Q: What stands out at this site on YtxJ, a bacillithiol system redox-active protein from Longimonas?

A: A cysteine, the only one in the target sequence, sitting in a loop just before a helix that begins with proline. A 70-residue minibinder is modelled against it. All structures and outcomes here are computed, with predicted complexes judged at their interface, and none is measured.

Q: The target sequence is: MVSEMTSVADWNAAREASFEYPVLVYKHSATCPTSAWAQRNIDTWSDDHADWPVYRVTVQSSRPVSNQIAEDLSLRHETPQAIIVHNGKVVQHLNHNRVSPDRLSDALHKLDLPA
The starting binder is: SSRTLTREEFARLFDYYYPKLKARIDDNNDDDAADNLKLLELWGRFFEENGGSLSEDAAEDFLDFLDAIS

A model of the two together, with the target as the first chain:
Amino acid sequence: MVSEMTSVADWNAAREASFEYPVLVYKHSATCPTSAWAQRNIDTWSDDHADWPVYRVTVQSSRPVSNQIAEDLSLRHETPQAIIVHNGKVVQHLNHNRVSPDRLSDALHKLDLPA
Amino acid sequence: SSRTLTREEFARLFDYYYPKLKARIDDNNDDDAADNLKLLELWGRFFEENGGSLSEDAAEDFLDFLDAIS
């Protein structure tokens, strides 16, 4: 399930959820064909991992949220950028051409989470 | 930091990076470079679909993409 974050409160809720289970934070640019490509990969991956929440921010409509995420996580802003957050911290991130189904799946396997 | 790109500027950047990525593929069988070449080609099509221009936001995104593949 991909949910759009449109406020800092949405980001705060996603970060709090990361203390219960890992969450995927995805930064998207609506003016970027690389982000359009990555969005399709995220959608495909999310369909195959229905129990894993994905929280998306779209920079053009929610730049303050994107900025707050970068500040809170101490992670340089990039788009497309997929960030795995657990216990409020970055576990792994994937930028640009690395936002691919194989790399998303590999990141999940590294978490070694019980079913 | 807000700027567009002219057709001439885009072409110079495209023509600079395309053969570099191609060489990484041909010389080193570099899968990462292969992915980036496909993405650069997508940018080329996007540029032409927009009438040979990029908005300020799109130009910033393109320059960020080029920096990432440098």
């Amino acid at each position: 399930m991909v949910s759009e974050m449109t406020s800092v409160a949405d980001w705060n809720a996603a970060r709090e959820a990361s203390f219960e289970y890992p969450v995927l934070v995805y930064k998207h640019s609506a003016t970027c064909p690389t982000s359009a490509w990555a969005q399709r990969n995220i959608d495909t991956w999310s369909d195959d991992h229905a129990d894993w929440p994905v929280y998306r921010v779209t920079v053009q409509s929610s730049r303050p949220v994107s900025n707050q995420i970068a500040e809170d996580l101490s992670l340089r802003h990039e788009t497309p950028q997929a960030i795995i957050v657990h216990n409020g911290k970055v576990v792994q991130h994937l930028n640009h051409n690395r936002v691919s189904p194989d790399r998303l799946s590999d990141a999940l396997h590294k978490l070694d989470l019980p079913a | 930091s807000s700027r567009t790109l002219t057709r001439e500027e885009f072409a110079r950047l495209f023509d600079y990076y395309y053969p570099k990525l191609k060489a990484r593929i041909d010389d080193n069988n570099d899968d990462d470079a292969a992915d980036n070449l496909k993405l650069l080609e997508l940018w080329g099509r996007f540029f032409e679909e927009n009438g040979g221009s990029l908005s300020e936001d799109a130009a910033e995104d393109f320059l960020d993409f080029l920096d990432a593949i440098s």
How do they meet?

A: The binder's second helix lies against the target's Cys32, Pro33, Thr34 and Trp37 and reaches Asn97 and Arg98. Its third helix meets the target's Ser29, Thr31, Cys32 and His96. This design is the first running best, and each candidate is built from the running best and compared with it.

Q: What does binder Phe46 to Met do? The ring, in the second helix, rests on target Pro33.

A: Predicted affinity falls, and the candidate has no reliable docked position. Proline often stacks well against an aromatic face, which flexible methionine cannot offer.

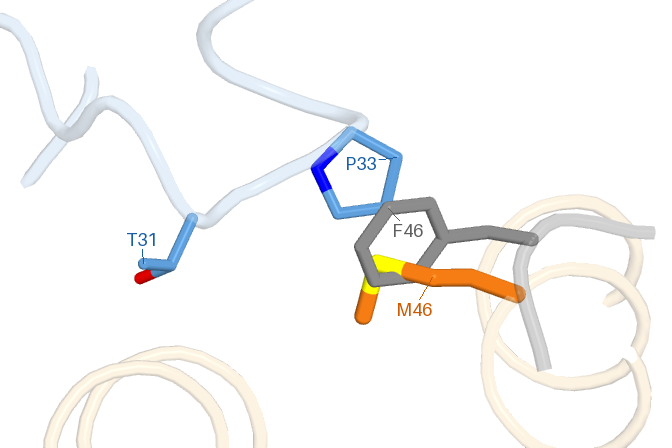
Phe46 to Met near target Thr31 and Pro33, with the old side chain gray, the new one orange and target residues blue. Only one of the repeated predictions is pictured each time, with dashes for its possible hydrogen bonds; only those that persist from model to model count as bonds in the text.

Q: And Phe46 to Glu, at the same contact with Pro33?

A: Again predicted affinity falls, with the placement uncertain. Glutamate removes the ring and brings a charge to a nonpolar contact. Both results suggest that the target's proline prefers an aromatic partner.

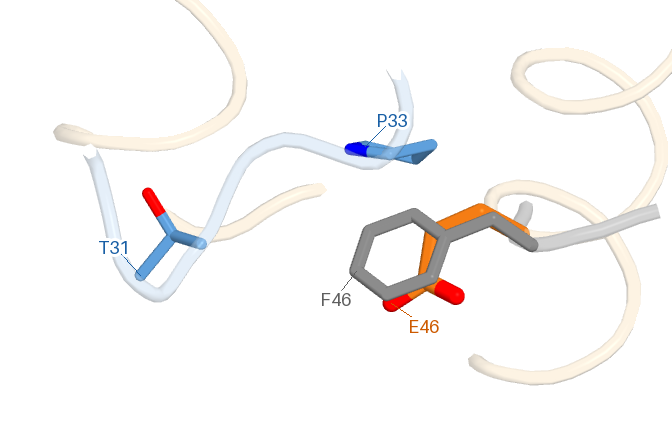
Phe46 to Glu beside target Thr31 and Pro33.

Q: Binder Asp61, in the third helix, hydrogen-bonds to target Ser29 and Thr31 and touches Cys32. What about Asp61 to Trp?

A: Predicted affinity falls sharply, and no dependable binding arrangement emerges. A carboxylate can accept hydrogen bonds from both serine and threonine. The bulky indole cannot take that role and may also crowd the loop.

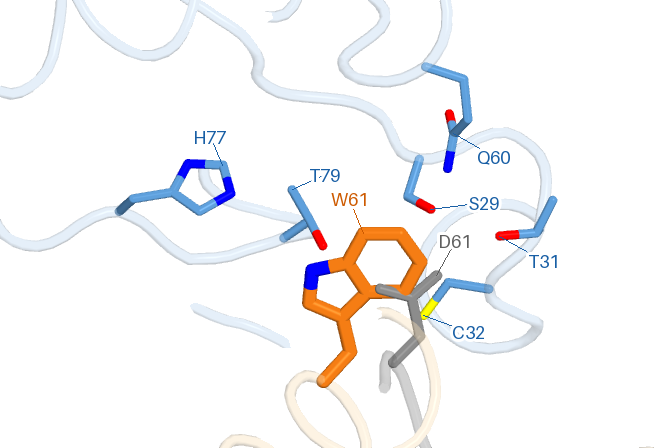
Asp61 to Trp with target Ser29, Thr31, Cys32 and their neighbors.

Q: Binder Asp32, in the second helix, has a hydrogen bond to target Asn97 and a salt bridge with Arg98. How does Asp32 to Asn fare?

A: It brings a fall in predicted affinity. A hydrogen bond to Asn97 remains, now involving backbone, but the salt bridge is gone. The neutral amide apparently finds nothing to make up for it.

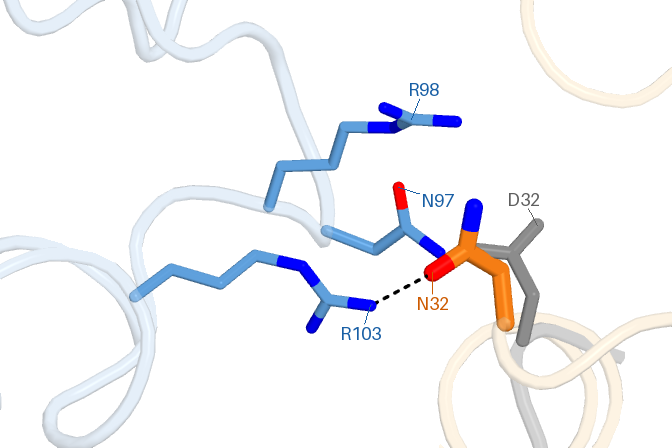
Asp32 to Asn near target Asn97, Arg98 and Arg103.

Q: What about Leu42 to Phe, where the binder's second helix only grazes target Trp37?

A: The fall in predicted affinity is large, and the binder's position becomes uncertain. A light contact need not mean spare room: the rigid ring may not fit where leucine does.

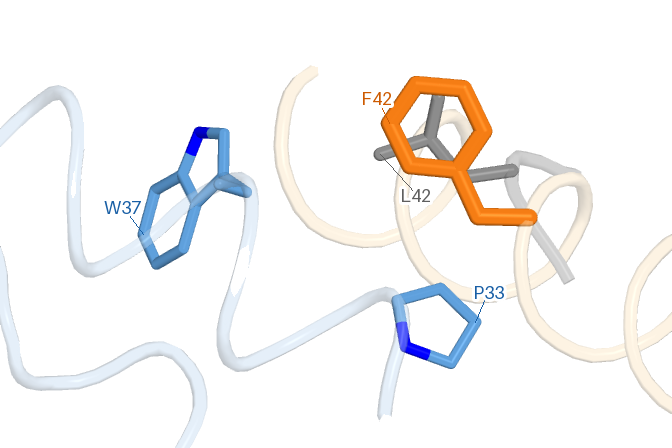
Leu42 to Phe beside target Pro33 and Trp37.

Q: Back at the binder's hydrogen bonds to Ser29 and Thr31, what does Asp61 to Met do?

A: Predicted affinity falls steeply, with no trustworthy complex. Methionine is slimmer than tryptophan, so the shared problem is probably the loss of good hydrogen-bond acceptors, beyond any crowding.

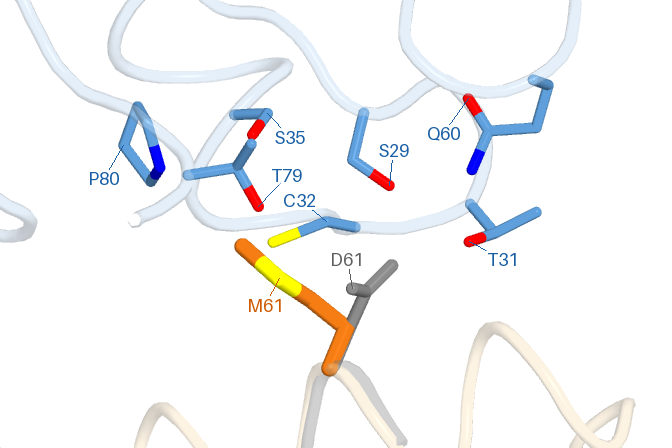
Asp61 to Met, laid onto the earlier design's pose, with target Ser29, Thr31, Cys32 and nearby residues.

Q: Now take Asp35 to Glu, Leu39 to Asp, Asp57 to Ser and Asp61 to Glu together. What do the old residues touch?

A: In the second helix, Asp35 brushes target Asn97 and Arg103, while Leu39 nestles against Thr34, Trp37 and Asn97. In the third, Asp57 leans on Thr31 and Asp61 bonds to the cysteine loop. Predicted affinity falls a long way, and the docking is unresolved. Burying a charge in place of Leu39 is a plausible cause, but no mutation is isolated.

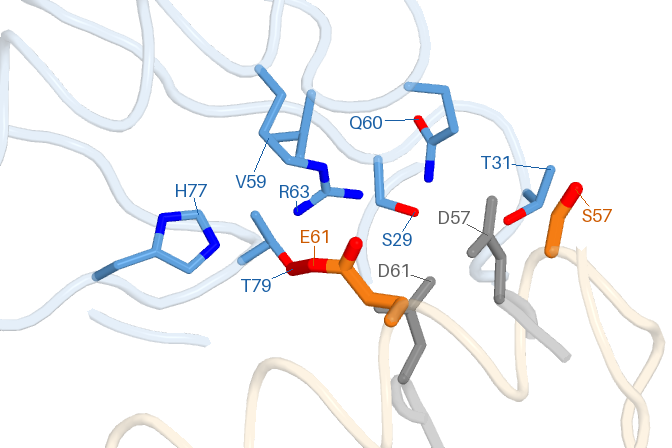
Asp61 to Glu and Asp57 to Ser near target Ser29, Thr31, Gln60 and Arg63.

Q: Binder Asn50, in the second helix, has no consistent contact with the target. What comes of Asn50 to Gln?

A: Predicted affinity rises, and this candidate becomes the running best. Gln50 makes no consistent contact either, so the interface does not explain the gain. Glutamine generally suits a helix better than asparagine, which may help.

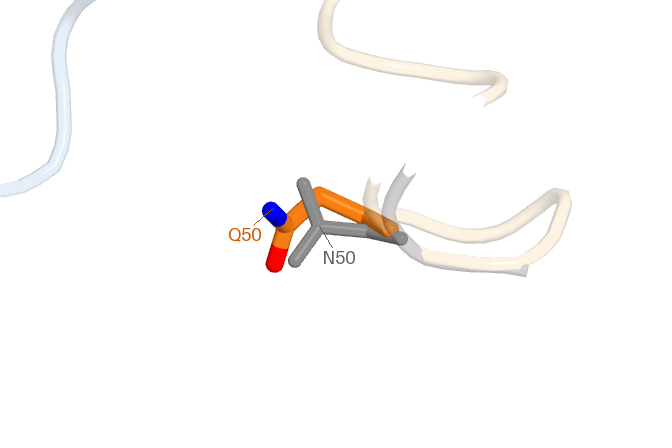
Asn50 to Gln, with no target residue close enough to be drawn.

Q: What about combining Phe46 to Tyr, Asp57 to Glu, Ala58 to Ser and Asp61 to Glu?

A: Beforehand, Phe46 rests on target Pro33, Asp57 touches Thr31, Ala58 just reaches Thr31, and Asp61 bonds to Ser29 and Thr31. The set raises predicted affinity, and all four enter the running best.

Tyr46 keeps a ring on Pro33, and Glu61 keeps both hydrogen bonds and the contact with Cys32. Glu57 reaches further, lying against target Gln60, hydrogen-bonding to it and forming a salt bridge with Arg63. Ser58 adds a hydrogen bond to the backbone of Thr31. The added polar links probably help, though the credit belongs to the group. Glu61 also appears in the earlier combination, so it is evidently not harmful in every setting.

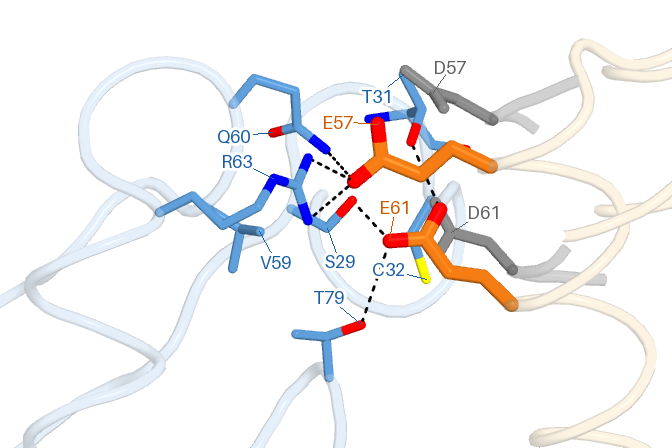
Asp61 to Glu and Asp57 to Glu with target Ser29, Thr31, Cys32, Gln60 and Arg63.

Q: How does Glu57 to Ser fare, at the binder's link to Gln60 and Arg63?

A: Predicted affinity falls heavily. Ser57 touches target Thr31 and hydrogen-bonds to it instead, while binder Glu61 loses its own bond to Thr31. Serine seems too short to reach the former partners, lacks the charge for arginine, and may compete with Glu61.

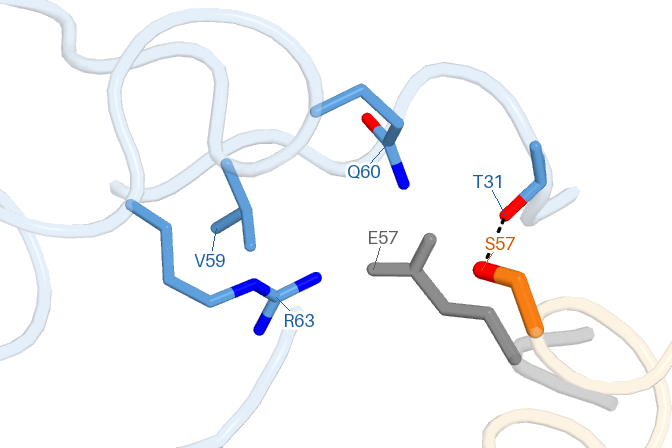
Glu57 to Ser near target Thr31, Val59, Gln60 and Arg63.

Q: And Glu61 to Lys, where the acid bonds to target Ser29 and Thr31?

A: A large fall in predicted affinity follows, with no convincing placement. Lysine reverses the charge and can only donate hydrogen bonds. Of the residues tried here, only aspartate and glutamate appear to suit this loop.

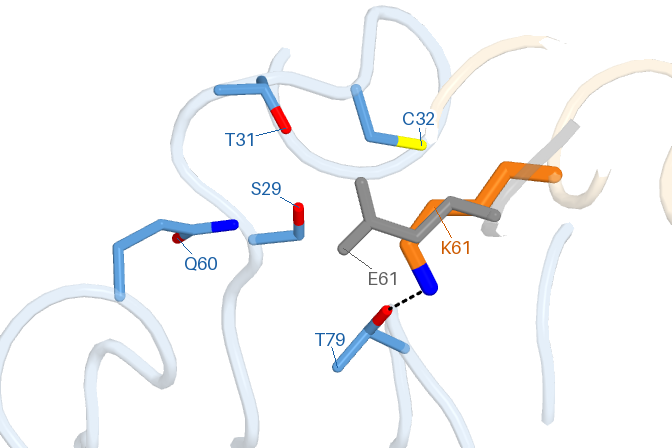
Glu61 to Lys with target Ser29, Thr31, Cys32, Gln60 and Thr79.

Q: What does binder Asp32 to Gln do to the pairing with target Asn97 and Arg98?

A: Predicted affinity holds about level, and the running best keeps Asp32. Gln32 trades those partners for a hydrogen bond to target Arg103. Binder Asn36 also loses its close contact with Asn97, and Glu57 no longer lies against Gln60. The charge is therefore dispensable in this setting, perhaps because glutamine reaches an alternative partner that the shorter asparagine misses.

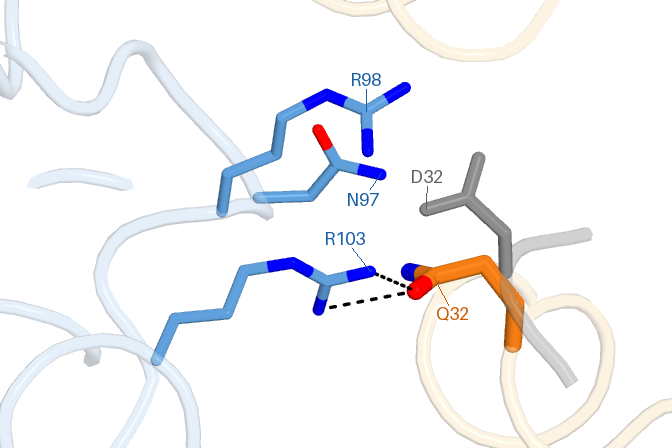
Asp32 to Gln near target Asn97, Arg98 and Arg103.

Q: Binder Ser58 hydrogen-bonds to the backbone of target Thr31. What happens with Ser58 to Leu?

A: Predicted affinity falls markedly, and the complex cannot be placed with confidence. Leucine has no hydroxyl, but neither does the starting alanine, which docks well. Bulk so close to the loop is the likelier trouble.

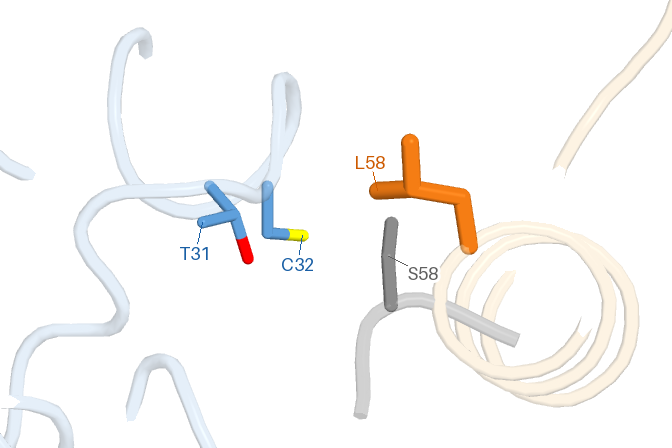
Ser58 to Leu beside target Thr31 and Cys32.

Q: What about Leu39 to Ile, against target Thr34, Trp37 and Asn97?

A: Predicted affinity rises, and Ile39 joins the running best. It touches the same three residues, but its surroundings shift. Binder Asp35 settles against Trp37, Tyr46 gains contact with Thr31, and Asp32 exchanges Asn97 and Arg98 for a salt bridge with Arg103. Isoleucine stays hydrophobic while branching nearer the backbone, which may seat the helix more snugly.

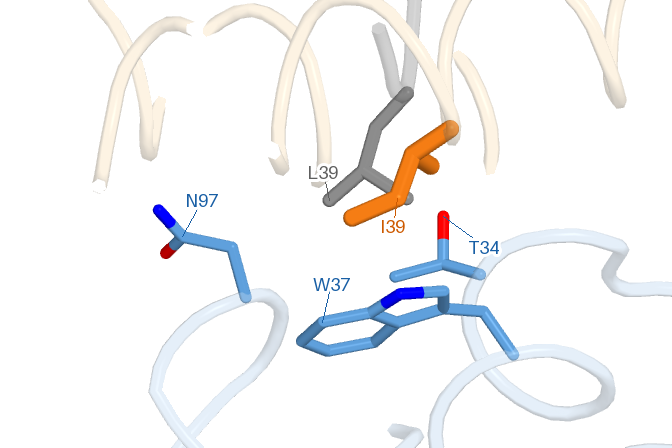
Leu39 to Ile with target Thr34, Trp37 and Asn97.

Q: With binder Asp35 now against target Trp37, what does Asp35 to Asn do?

A: Predicted affinity is essentially unchanged, so Asp35 stays. Asn35 makes the same contact, suggesting that shape counts for more than charge here. Binder Asp31 also comes close to the like charge of target Asp102.

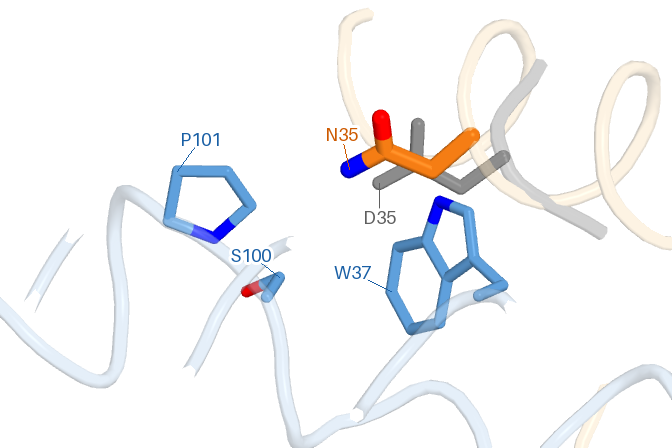
Asp35 to Asn near target Trp37, Ser100 and Pro101.

Q: In the running best, binder Asn36 in the second helix hydrogen-bonds to target Asn97. How does Asn36 to Ala fare?

A: This mutation raises predicted affinity and is carried into the running best. Ala36 simply sits against Asn97, while binder Asp32 gains a backbone hydrogen bond with that residue and recovers its salt bridge with Arg98. Tyr46 loses contact with Thr31, and binder Asp31 nears target Asp102. A small, helix-favoring residue probably lets the neighbors fit better, outweighing the lost hydrogen bond.

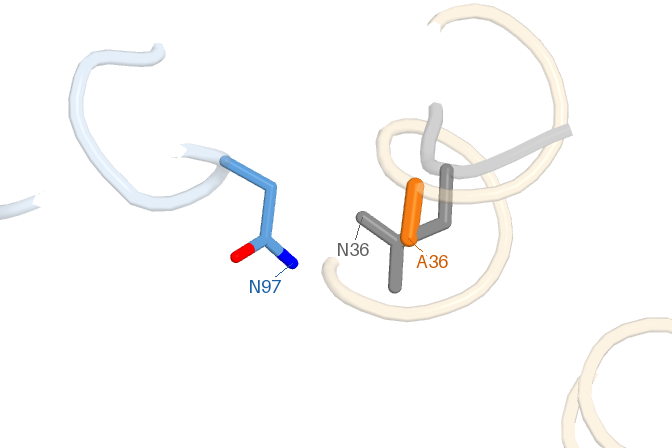
Asn36 to Ala beside target Asn97.

Q: What about Ser2 to Asn, Thr6 to Ser, Asn28 to Thr and Asp35 to Asn together?

A: Ser2 and Thr6 lie in a binder loop and Asn28 in the first helix, all without lasting target contacts, while Asp35 touches Trp37. Predicted affinity stays about the same, and none is kept. The first three positions remain uninvolved, Asn35 still meets Trp37, and Glu57 comes back against Gln60. Mild substitutions mostly away from the interface seem to matter little.

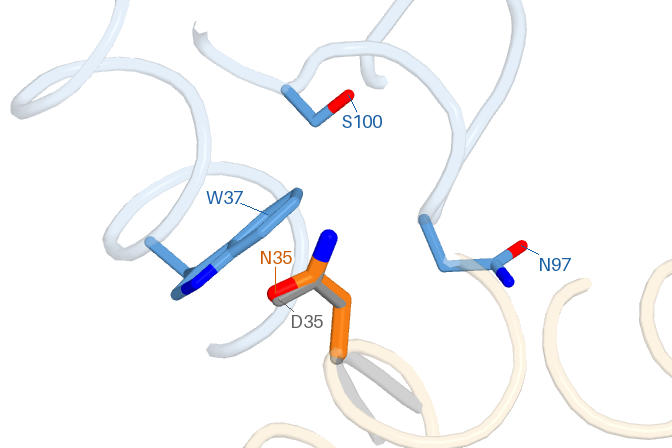
Asp35 to Asn with target Trp37, Asn97 and Ser100.

Q: Which design is best overall?

A: The Asn36 to Ala candidate, which also carries Ile39, Tyr46, Gln50, Glu57, Ser58 and Glu61. Its predicted affinity is far above that of the start, and its interface is confidently modelled.

Its sequence is: SSRTLTREEFARLFDYYYPKLKARIDDNNDDDAADALKILELWGRYFEEQGGSLSEESAEEFLDFLDAIS

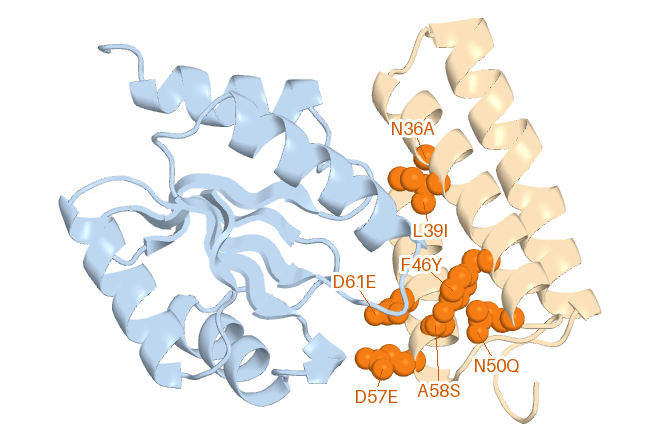
The final complex, with the target pale blue, the binder pale orange and side chains that differ from the start as orange spheres.

Q: So what does this target want from a binder?

A: Around the cysteine loop, the predictions favor an acid at binder position 61 to accept hydrogen bonds from Ser29 and Thr31, a small residue such as serine at 58, and glutamate at 57 to reach Gln60 and Arg63.

Along the second helix, they favor an aromatic ring at 46 over Pro33, isoleucine at 39 against Thr34, Trp37 and Asn97, leucine at 42, and alanine at 36. Binder Trp43 touches Cys32 and Pro33 and hydrogen-bonds to Thr34, though no candidate varies it. Binder Asp32 pairs with Arg98 and Arg103, and position 35 accepts aspartate or asparagine.

They disfavor nonpolar or positive residues at 61, extra bulk at 42 or 58, serine at 57, asparagine at 32, and losing the ring at 46. Two pairs of like charges remain, binder Asp31 near target Asp102 and binder Asp64 near target Glu78, and whether relieving them would raise predicted affinity is untested.